Designing a minibinder against bacterial TsaE

The binder covers a surface of TsaE made of an exposed strand, the loops around it and a neighboring helical patch rich in acidic side chains. TsaE helps bacteria make the tRNA modification threonylcarbamoyladenosine. All structures here are models, so every effect on binding is a prediction and not a measurement.

Target sequence: MGPPAVGRPPVWAGVSGPALSDAEGAARFVTRGPGETRRLGARLGRLLRPGDAVLLSGDLGAGKTVFVQGIARGMGFEGSVSSKSFVLLGEYQGRQSKLYHADLYRLEAPEQAEELAVEEYCADGGLGAEGPERAPHVFPPDHLRVHFEMTGERTRALALEANGPRSGEILARLRR

Starting binder, 70 residues: MEPIQIIFNVNGEGKLSKSSKKRQKALKKFAKEVGGEVDDNYVLFDADDPEILREFRKVRRKIIKEEKKQ

Predicted structure:
Amino acid sequence: MGPPAVGRPPVWAGVSGPALSDAEGAARFVTRGPGETRRLGARLGRLLRPGDAVLLSGDLGAGKTVFVQGIARGMGFEGSVSSKSFVLLGEYQGRQSKLYHADLYRLEAPEQAEELAVEEYCADGGLGAEGPERAPHVFPPDHLRVHFEMTGERTRALALEANGPRSGEILARLRR
Amino acid sequence: MEPIQIIFNVNGEGKLSKSSKKRQKALKKFAKEVGGEVDDNYVLFDADDPEILREFRKVRRKIIKEEKKQ
């Protein structure tokens, strides 16, 4: 099929019209501040189930952690988090399900991720992982990727890509 | 390598489910056994030691198995 890609907005969100995913489970969203990023995370969180994995990439300070906080809210977590200087692994108990938050930038080597058995967390909860490129082989093949790009002082572009049927269903619902 | 922190987050202030109480108790016991820090809301322990990570994995698997029995 010849692409009508000529004339599509290059870095757009929701402007391409009613087509849900001409690119087989890809979408872009634009947020204008931490509040919008958190709300988009919450929309995603409402769709997650045990076994689902969300892999987050992008520059430091691009909004990955704020997005994960949103996901936790969407899964029904109502508390606040107080931690010391950093966290390799966080567990959030929502009303309906758990969210595990892993920050793989804290790892020095991929085998450390294997020792944590990251894939086992998906058995009883959702997984939100920052820095998945540091240990790419430990994640479920069916996962949702979210790449964060800073496009302005307060604006972010979130490029989402589904890597399987379940993540595709999640992404299709999120686009509505 | 940085320490592992497990944050105990519950619905509503001060409320814990039965499974959350059992999980927290097991993790706090483990953290004490390996010389880690124990707090009301979290545990911390050294992730630089592969034996500690392997024992943590065993504790995690046992907790998950028990939570599934219901």

At the start, the binder's first strand lies along the target's strand near Leu88 to Gln93, and its second helix faces the target's Tyr100 and the stretch from Glu115 to Asp124. Every mutation is in the binder, and each variant is compared with the baseline, the best design up to that point.

What does Pro3Phe/Leu44Met do? Pro3, in the binder's opening loop, grazes the target's Phe86 and Leu88, while Leu44, in its third strand, rests against the target's Lys84. Predicted binding is about the same, and the baseline stays. Phe3 leans on Phe86 and forms backbone hydrogen bonds with it and Leu88, helped perhaps by the backbone NH that proline lacks. Met44 only brushes Lys84, so gains and losses may cancel.

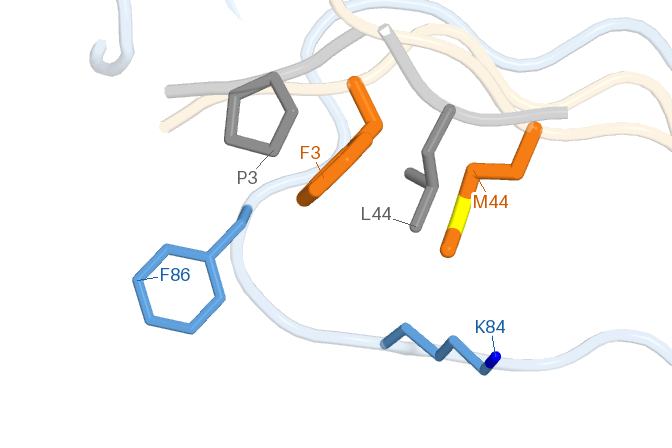
Pro3Phe/Leu44Met near the target's Lys84 and Phe86, with old side chains in gray, new ones in orange and target residues in blue. The close-ups each come from a single predicted structure, whose polar contacts are dashed; the text counts only contacts that most of the models share.

How does Ile4Gln/Glu37Arg/Glu67Gln fare? Ile4, in the opening loop, touches the target's Leu88. Glu37 in the second strand and Glu67 in the second helix form salt bridges with the target's Lys84 and Lys98, respectively, though Glu67 also sits near the target's like-charged Asp124. The variant is about level by the score and is not kept. Its placement on the target is too uncertain to read contacts from, so the tie does not show that those salt bridges are dispensable.

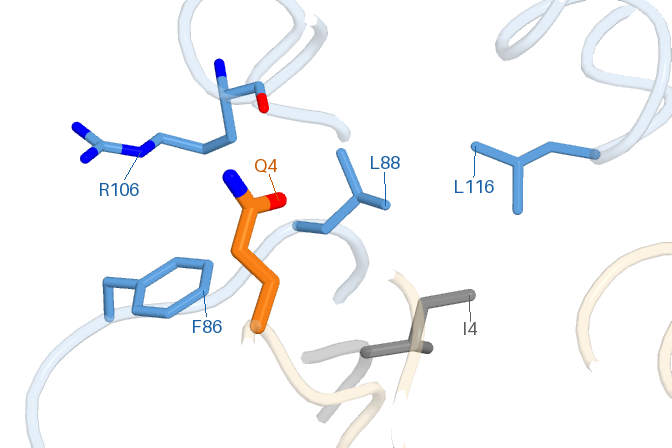
Ile4Gln, with the variant laid onto the earlier design's pose, beside the target's Phe86, Leu88, Arg106 and Leu116.

What comes of Glu2Lys/Val10Phe? Glu2 lies against the target's Phe86, and Val10, in the loop after the first strand, skims the target's Phe77, Gly79 and Gln93. This variant comes out ahead in the prediction and becomes the baseline. Both new residues keep much the same contacts, but the binder's first strand gains backbone hydrogen bonds, from Gln5 to the target's Leu88 and from Ile7 to its Leu89. Better strand pairing may be the reason, though neither mutation can be credited alone.

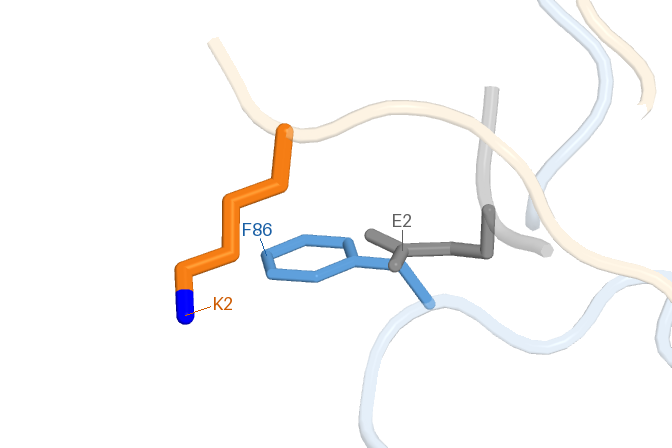
Glu2Lys beside the target's Phe86, with the old binder laid onto the new pose.

What about Gly12Gln/Ser20Lys? Gly12, a loop residue, has no lasting contact with the target, and Ser20, in the first helix, just reaches the target's Gln93. Predicted binding is much stronger, and both mutations are carried forward. Gln12 meets the target's Gly79 and hydrogen bonds to its Ser80. Lys20 lies along the target's Gln93 and hydrogen bonds to the backbone of Gly94 and Arg95. Longer polar side chains probably reach loops that the small ones could not. The binder's Phe8 also settles against the target's Tyr100.

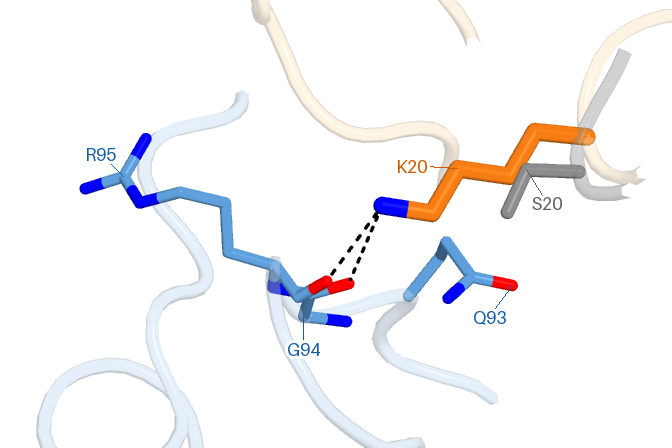
Ser20Lys with the target's Gln93, Gly94 and Arg95.

How does the prediction respond to Gln5Glu/Asn11Asp/Asn41Asp? Gln5 pairs through its backbone with the target's Phe86 and Leu88. Asn11, in a loop, touches the target's Phe77 and hydrogen bonds to the backbone of Gly76, Glu78, Gly79 and Gln93, while Asn41, in another loop, grazes the target's Ser80. The variant is far inferior by the score and is dropped. Glu5 pairs with the target's Leu88 and Leu89 instead, Asp11 loses the bonds to Gly76 and Gln93, and Asp41 still only grazes Ser80. The added negative charge may suit this acidic surface poorly, but no single mutation is isolated.

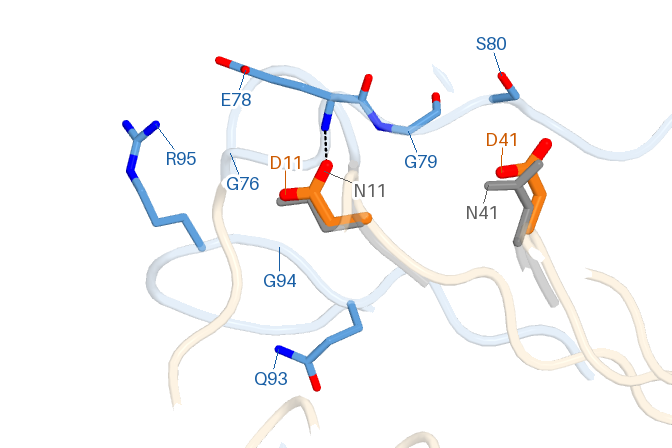
Asn11Asp and Asn41Asp near the target's Gly76, Glu78, Gly79, Ser80 and Gln93 to Arg95.

Where does Gln5Met/Phe10Val/Gln12Gly lead? Gln5 makes the strand pairing just described, Phe10 lightly touches the target's Phe77, Gly79 and Gln93, and Gln12 contacts its Gly79 and Ser80. The variant falls far behind in the prediction, leaving the baseline in place. The binder shifts on the target, with Met5 against the target's Ser82, Lys84 and Val87 and its backbone paired with Leu89 and Glu91. Val10 only skims Gly79, and Gly12 makes no stable contact. The altered strand alignment and the lost loop contacts could both contribute.

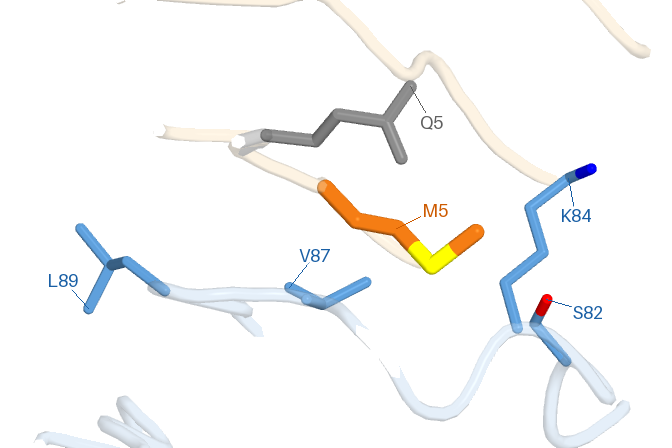
Gln5Met among the target's Ser82, Lys84, Val87 and Leu89, with the old binder laid onto the new pose.

What happens with Asn9Asp/Pro50Lys? Asn9, in the first strand, sits against the target's Phe77 and Tyr92, pairs backbone to backbone with Glu91 and Gln93, and bonds through its side chain to the Glu91 backbone. Pro50, in the second helix, touches the target's Glu111. Predicted binding is much weaker, so neither mutation is kept. Asp9 loses the Gln93 pairing and the side-chain bond, Lys50 touches the target's Glu115 instead, and the binder's Asn11 loses bonds to the target's loop. Aspartate lacks asparagine's hydrogen bond donor, a plausible cause, although Lys50 may share the blame.

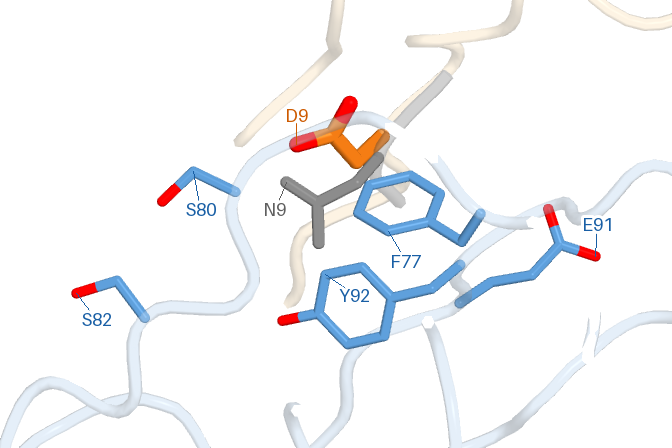
Asn9Asp with the target's Phe77, Ser80, Ser82, Glu91 and Tyr92.

What is the effect of Arg60Tyr? Arg60, in the second helix, hydrogen bonds to the target's Tyr100, lies against Tyr121 and forms a salt bridge with Asp124. By the score this variant is far inferior, and arginine stays. Tyr60 still contacts both target tyrosines, but the salt bridge is gone, as is the contact between the binder's Phe8 and the target's Tyr100. A neutral ring seems a poor substitute for arginine's long, charged side chain here.

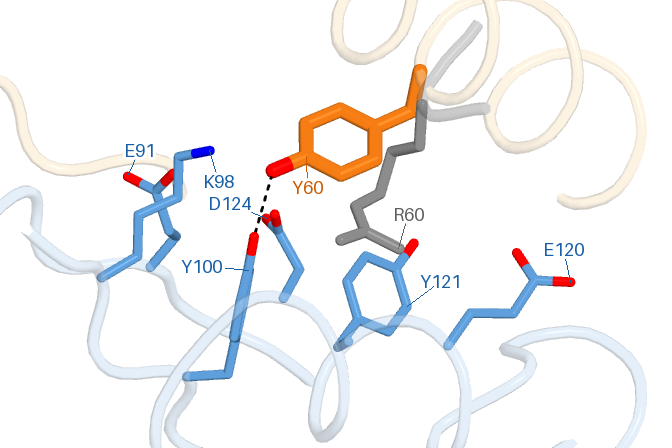
Arg60Tyr among the target's Glu91, Lys98, Tyr100, Glu120, Tyr121 and Asp124.

How does Leu27Tyr compare? Leu27, in the first helix, makes no regular contact with the target. The variant comes out far behind in the prediction and is set aside. Tyr27 does not engage the target either, so direct contacts cannot explain the result. The binder's Phe8 leaves the target's Tyr100 and its Asn11 leaves Phe77, which suggests that the larger ring disturbs the binder's own fold.

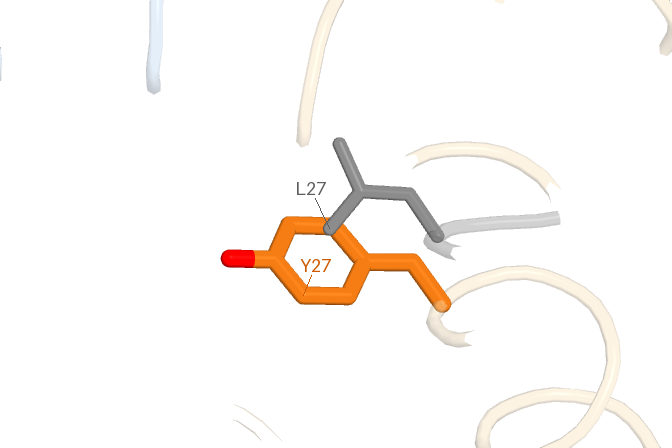
Leu27Tyr, with no target residue close enough to be drawn.

What follows from Glu13Pro/Arg60Lys? Glu13, in a loop, rests on the target's Arg95, and Arg60 engages the target's Tyr100, Tyr121 and Asp124. Predicted binding is weaker, and the baseline holds. Pro13 makes no lasting contact, while Lys60 keeps only Tyr121. Lysine preserves the charge, but it may be a poor stand-in for arginine's broad, flat tip. The proline's share is not separated here.

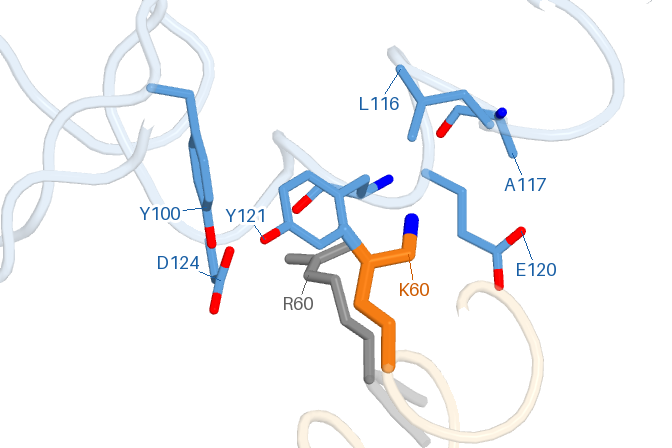
Arg60Lys near the target's Tyr100, Leu116, Ala117, Glu120, Tyr121 and Asp124.

And Pro3Lys/Arg60Lys? Pro3 grazes the target's Phe86, and Arg60 has the same partners as before. This pair is far inferior by the score and is discarded. Lys3 gains backbone bonds with the target's Phe86 and Leu88, and this time Lys60 retains the Tyr100 hydrogen bond and the Asp124 salt bridge, so a missing bridge cannot explain every setback at this position. The binder's Phe8 loses the target's Tyr100 with every Arg60 replacement, hinting that arginine helps organize this area.

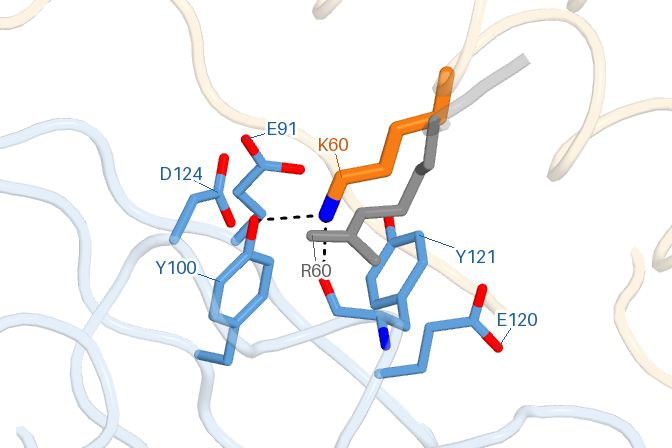
Arg60Lys with the target's Glu91, Tyr100, Glu120, Tyr121 and Asp124.

What does Asn11Asp/Glu13Pro/Arg23Lys bring? Asn11 bonds to the backbone of the target's loop around Glu78, and Glu13 touches the target's Arg95. Arg23, in the first helix, forms a salt bridge with the target's Glu91, hydrogen bonds to Gln93 and presses on the like-charged Lys98. The prediction puts this variant ahead, making it the baseline. Asp11 now lies against the target's Gln93 and Arg95, and Pro13 stays clear. Lys23 keeps the salt bridge and hydrogen bond and remains near Lys98 without pressing on it. The binder's Gln12 moves to the target's Glu78. Asp11 and Pro13 each appeared in a losing variant, so the gain may come from Lys23 or from the two reshaping their loop together.

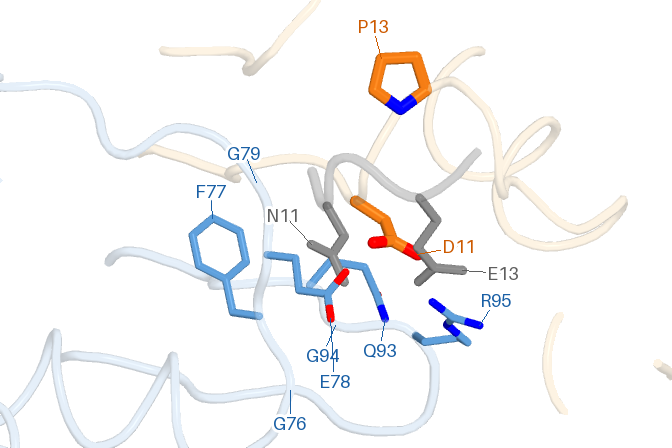
Asn11Asp and Glu13Pro near the target's Gly76 to Gly79 and Gln93 to Arg95.

How does Leu44Tyr/Phe56Val turn out? Leu44 rests against the target's Lys84, and Phe56, in the second helix, has only slight contact with the target's Tyr121. Predicted binding is much weaker, and the variant is dropped. The new residues keep those same contacts, which leaves the result largely unexplained. Changes in side-chain bulk may unsettle the binder's core, since its Phe8 loses the target's Tyr100 and its Asn9 loses a bond to the target's Glu91 backbone.

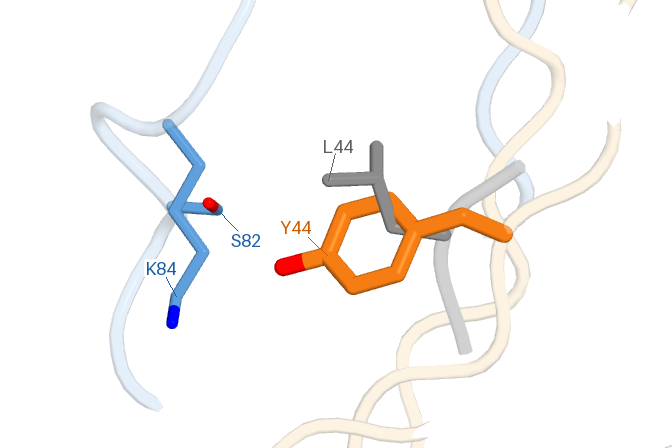
Leu44Tyr beside the target's Ser82 and Lys84.

What does Ile4Pro change? Ile4, just before the first strand, touches the target's Leu88, Arg106 and Glu108. The variant is superior by the score and becomes the baseline. Pro4 keeps Leu88 and Glu108 but gives up Arg106, and the binder's Gln5 gains a backbone hydrogen bond with the target's Leu89. Proline's rigid ring may hold the start of the strand in a shape suited to pairing.

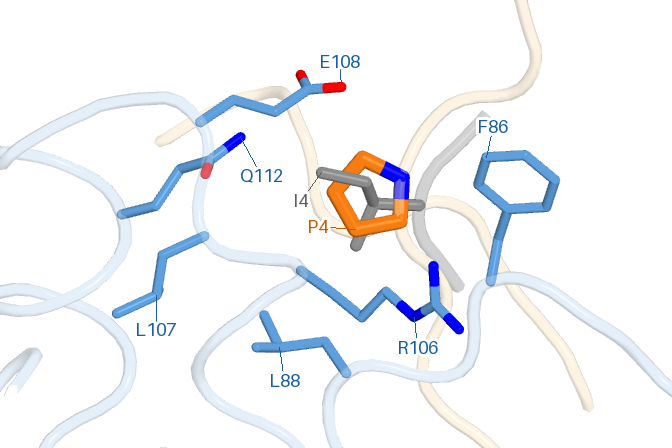
Ile4Pro with the target's Phe86, Leu88, Arg106, Leu107, Glu108 and Gln112.

What results from Phe10Tyr/Gln12Tyr/Leu53Asn? Phe10 skims the target's Phe77 and Gln93, Gln12 touches its Glu78, and Leu53, in the second helix, lies against its Gln112 and Glu115. The variant lands far behind in the prediction and is not kept. Tyr10 changes little, Tyr12 loses contact, and Asn53 hydrogen bonds to the target's Glu115 and touches Leu116. The salt bridge from the binder's Arg54 to Glu115 disappears, as does the contact between its Phe8 and the target's Tyr100. The new hydrogen bond probably cannot offset these losses.

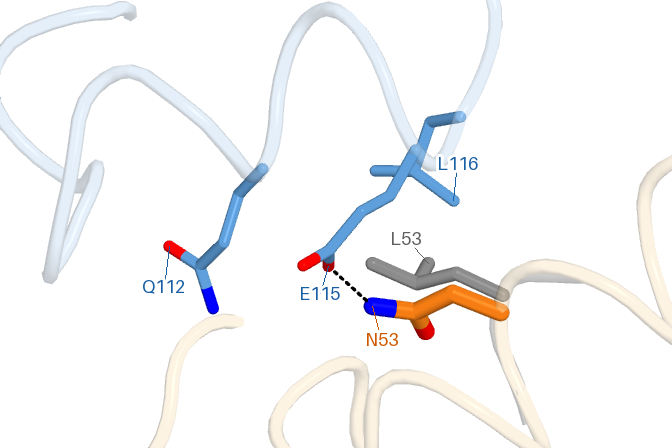
Leu53Asn with the target's Gln112, Glu115 and Leu116.

The best design overall carries Glu2Lys/Ile4Pro/Val10Phe/Asn11Asp/Gly12Gln/Glu13Pro/Ser20Lys/Arg23Lys. Its predicted binding is much stronger than that of the starting binder, and its interface is modeled with confidence.

Final sequence: MKPPQIIFNFDQPGKLSKSKKKKQKALKKFAKEVGGEVDDNYVLFDADDPEILREFRKVRRKIIKEEKKQ

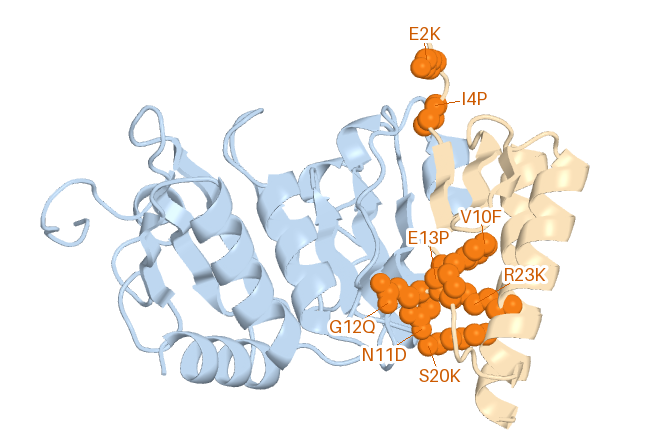
The whole final complex, with the target in pale blue, the binder in pale orange and the side chains that differ from the start as orange spheres.

Against this target, the predictions favor a binder strand paired along Phe86 to Gln93. On the binder, that means a rigid Pro4 leading in, Gln5 and Ile7 making backbone bonds, an aromatic Phe8 against the target's Tyr100, and Asn9 donating a hydrogen bond to the target's Glu91 backbone. Long polar side chains, Gln12 and Lys20, reach the target's loops, and Lys23 meets the target's Glu91.

On the binder's second helix, the favored design keeps a nonpolar Leu53 and arginines facing the acidic patch: Arg54 to the target's Glu115, Arg57 and Arg61 to its Glu120, and Arg60 to its Tyr100, Tyr121 and Asp124. The predictions argue against replacing Arg60 or putting tyrosine in place of Leu27. Less certainly, because the mutations came in groups, they also disfavor acids at binder positions 5 and 9, glycine or tyrosine at 12, and enlarging Leu44 while shrinking Phe56.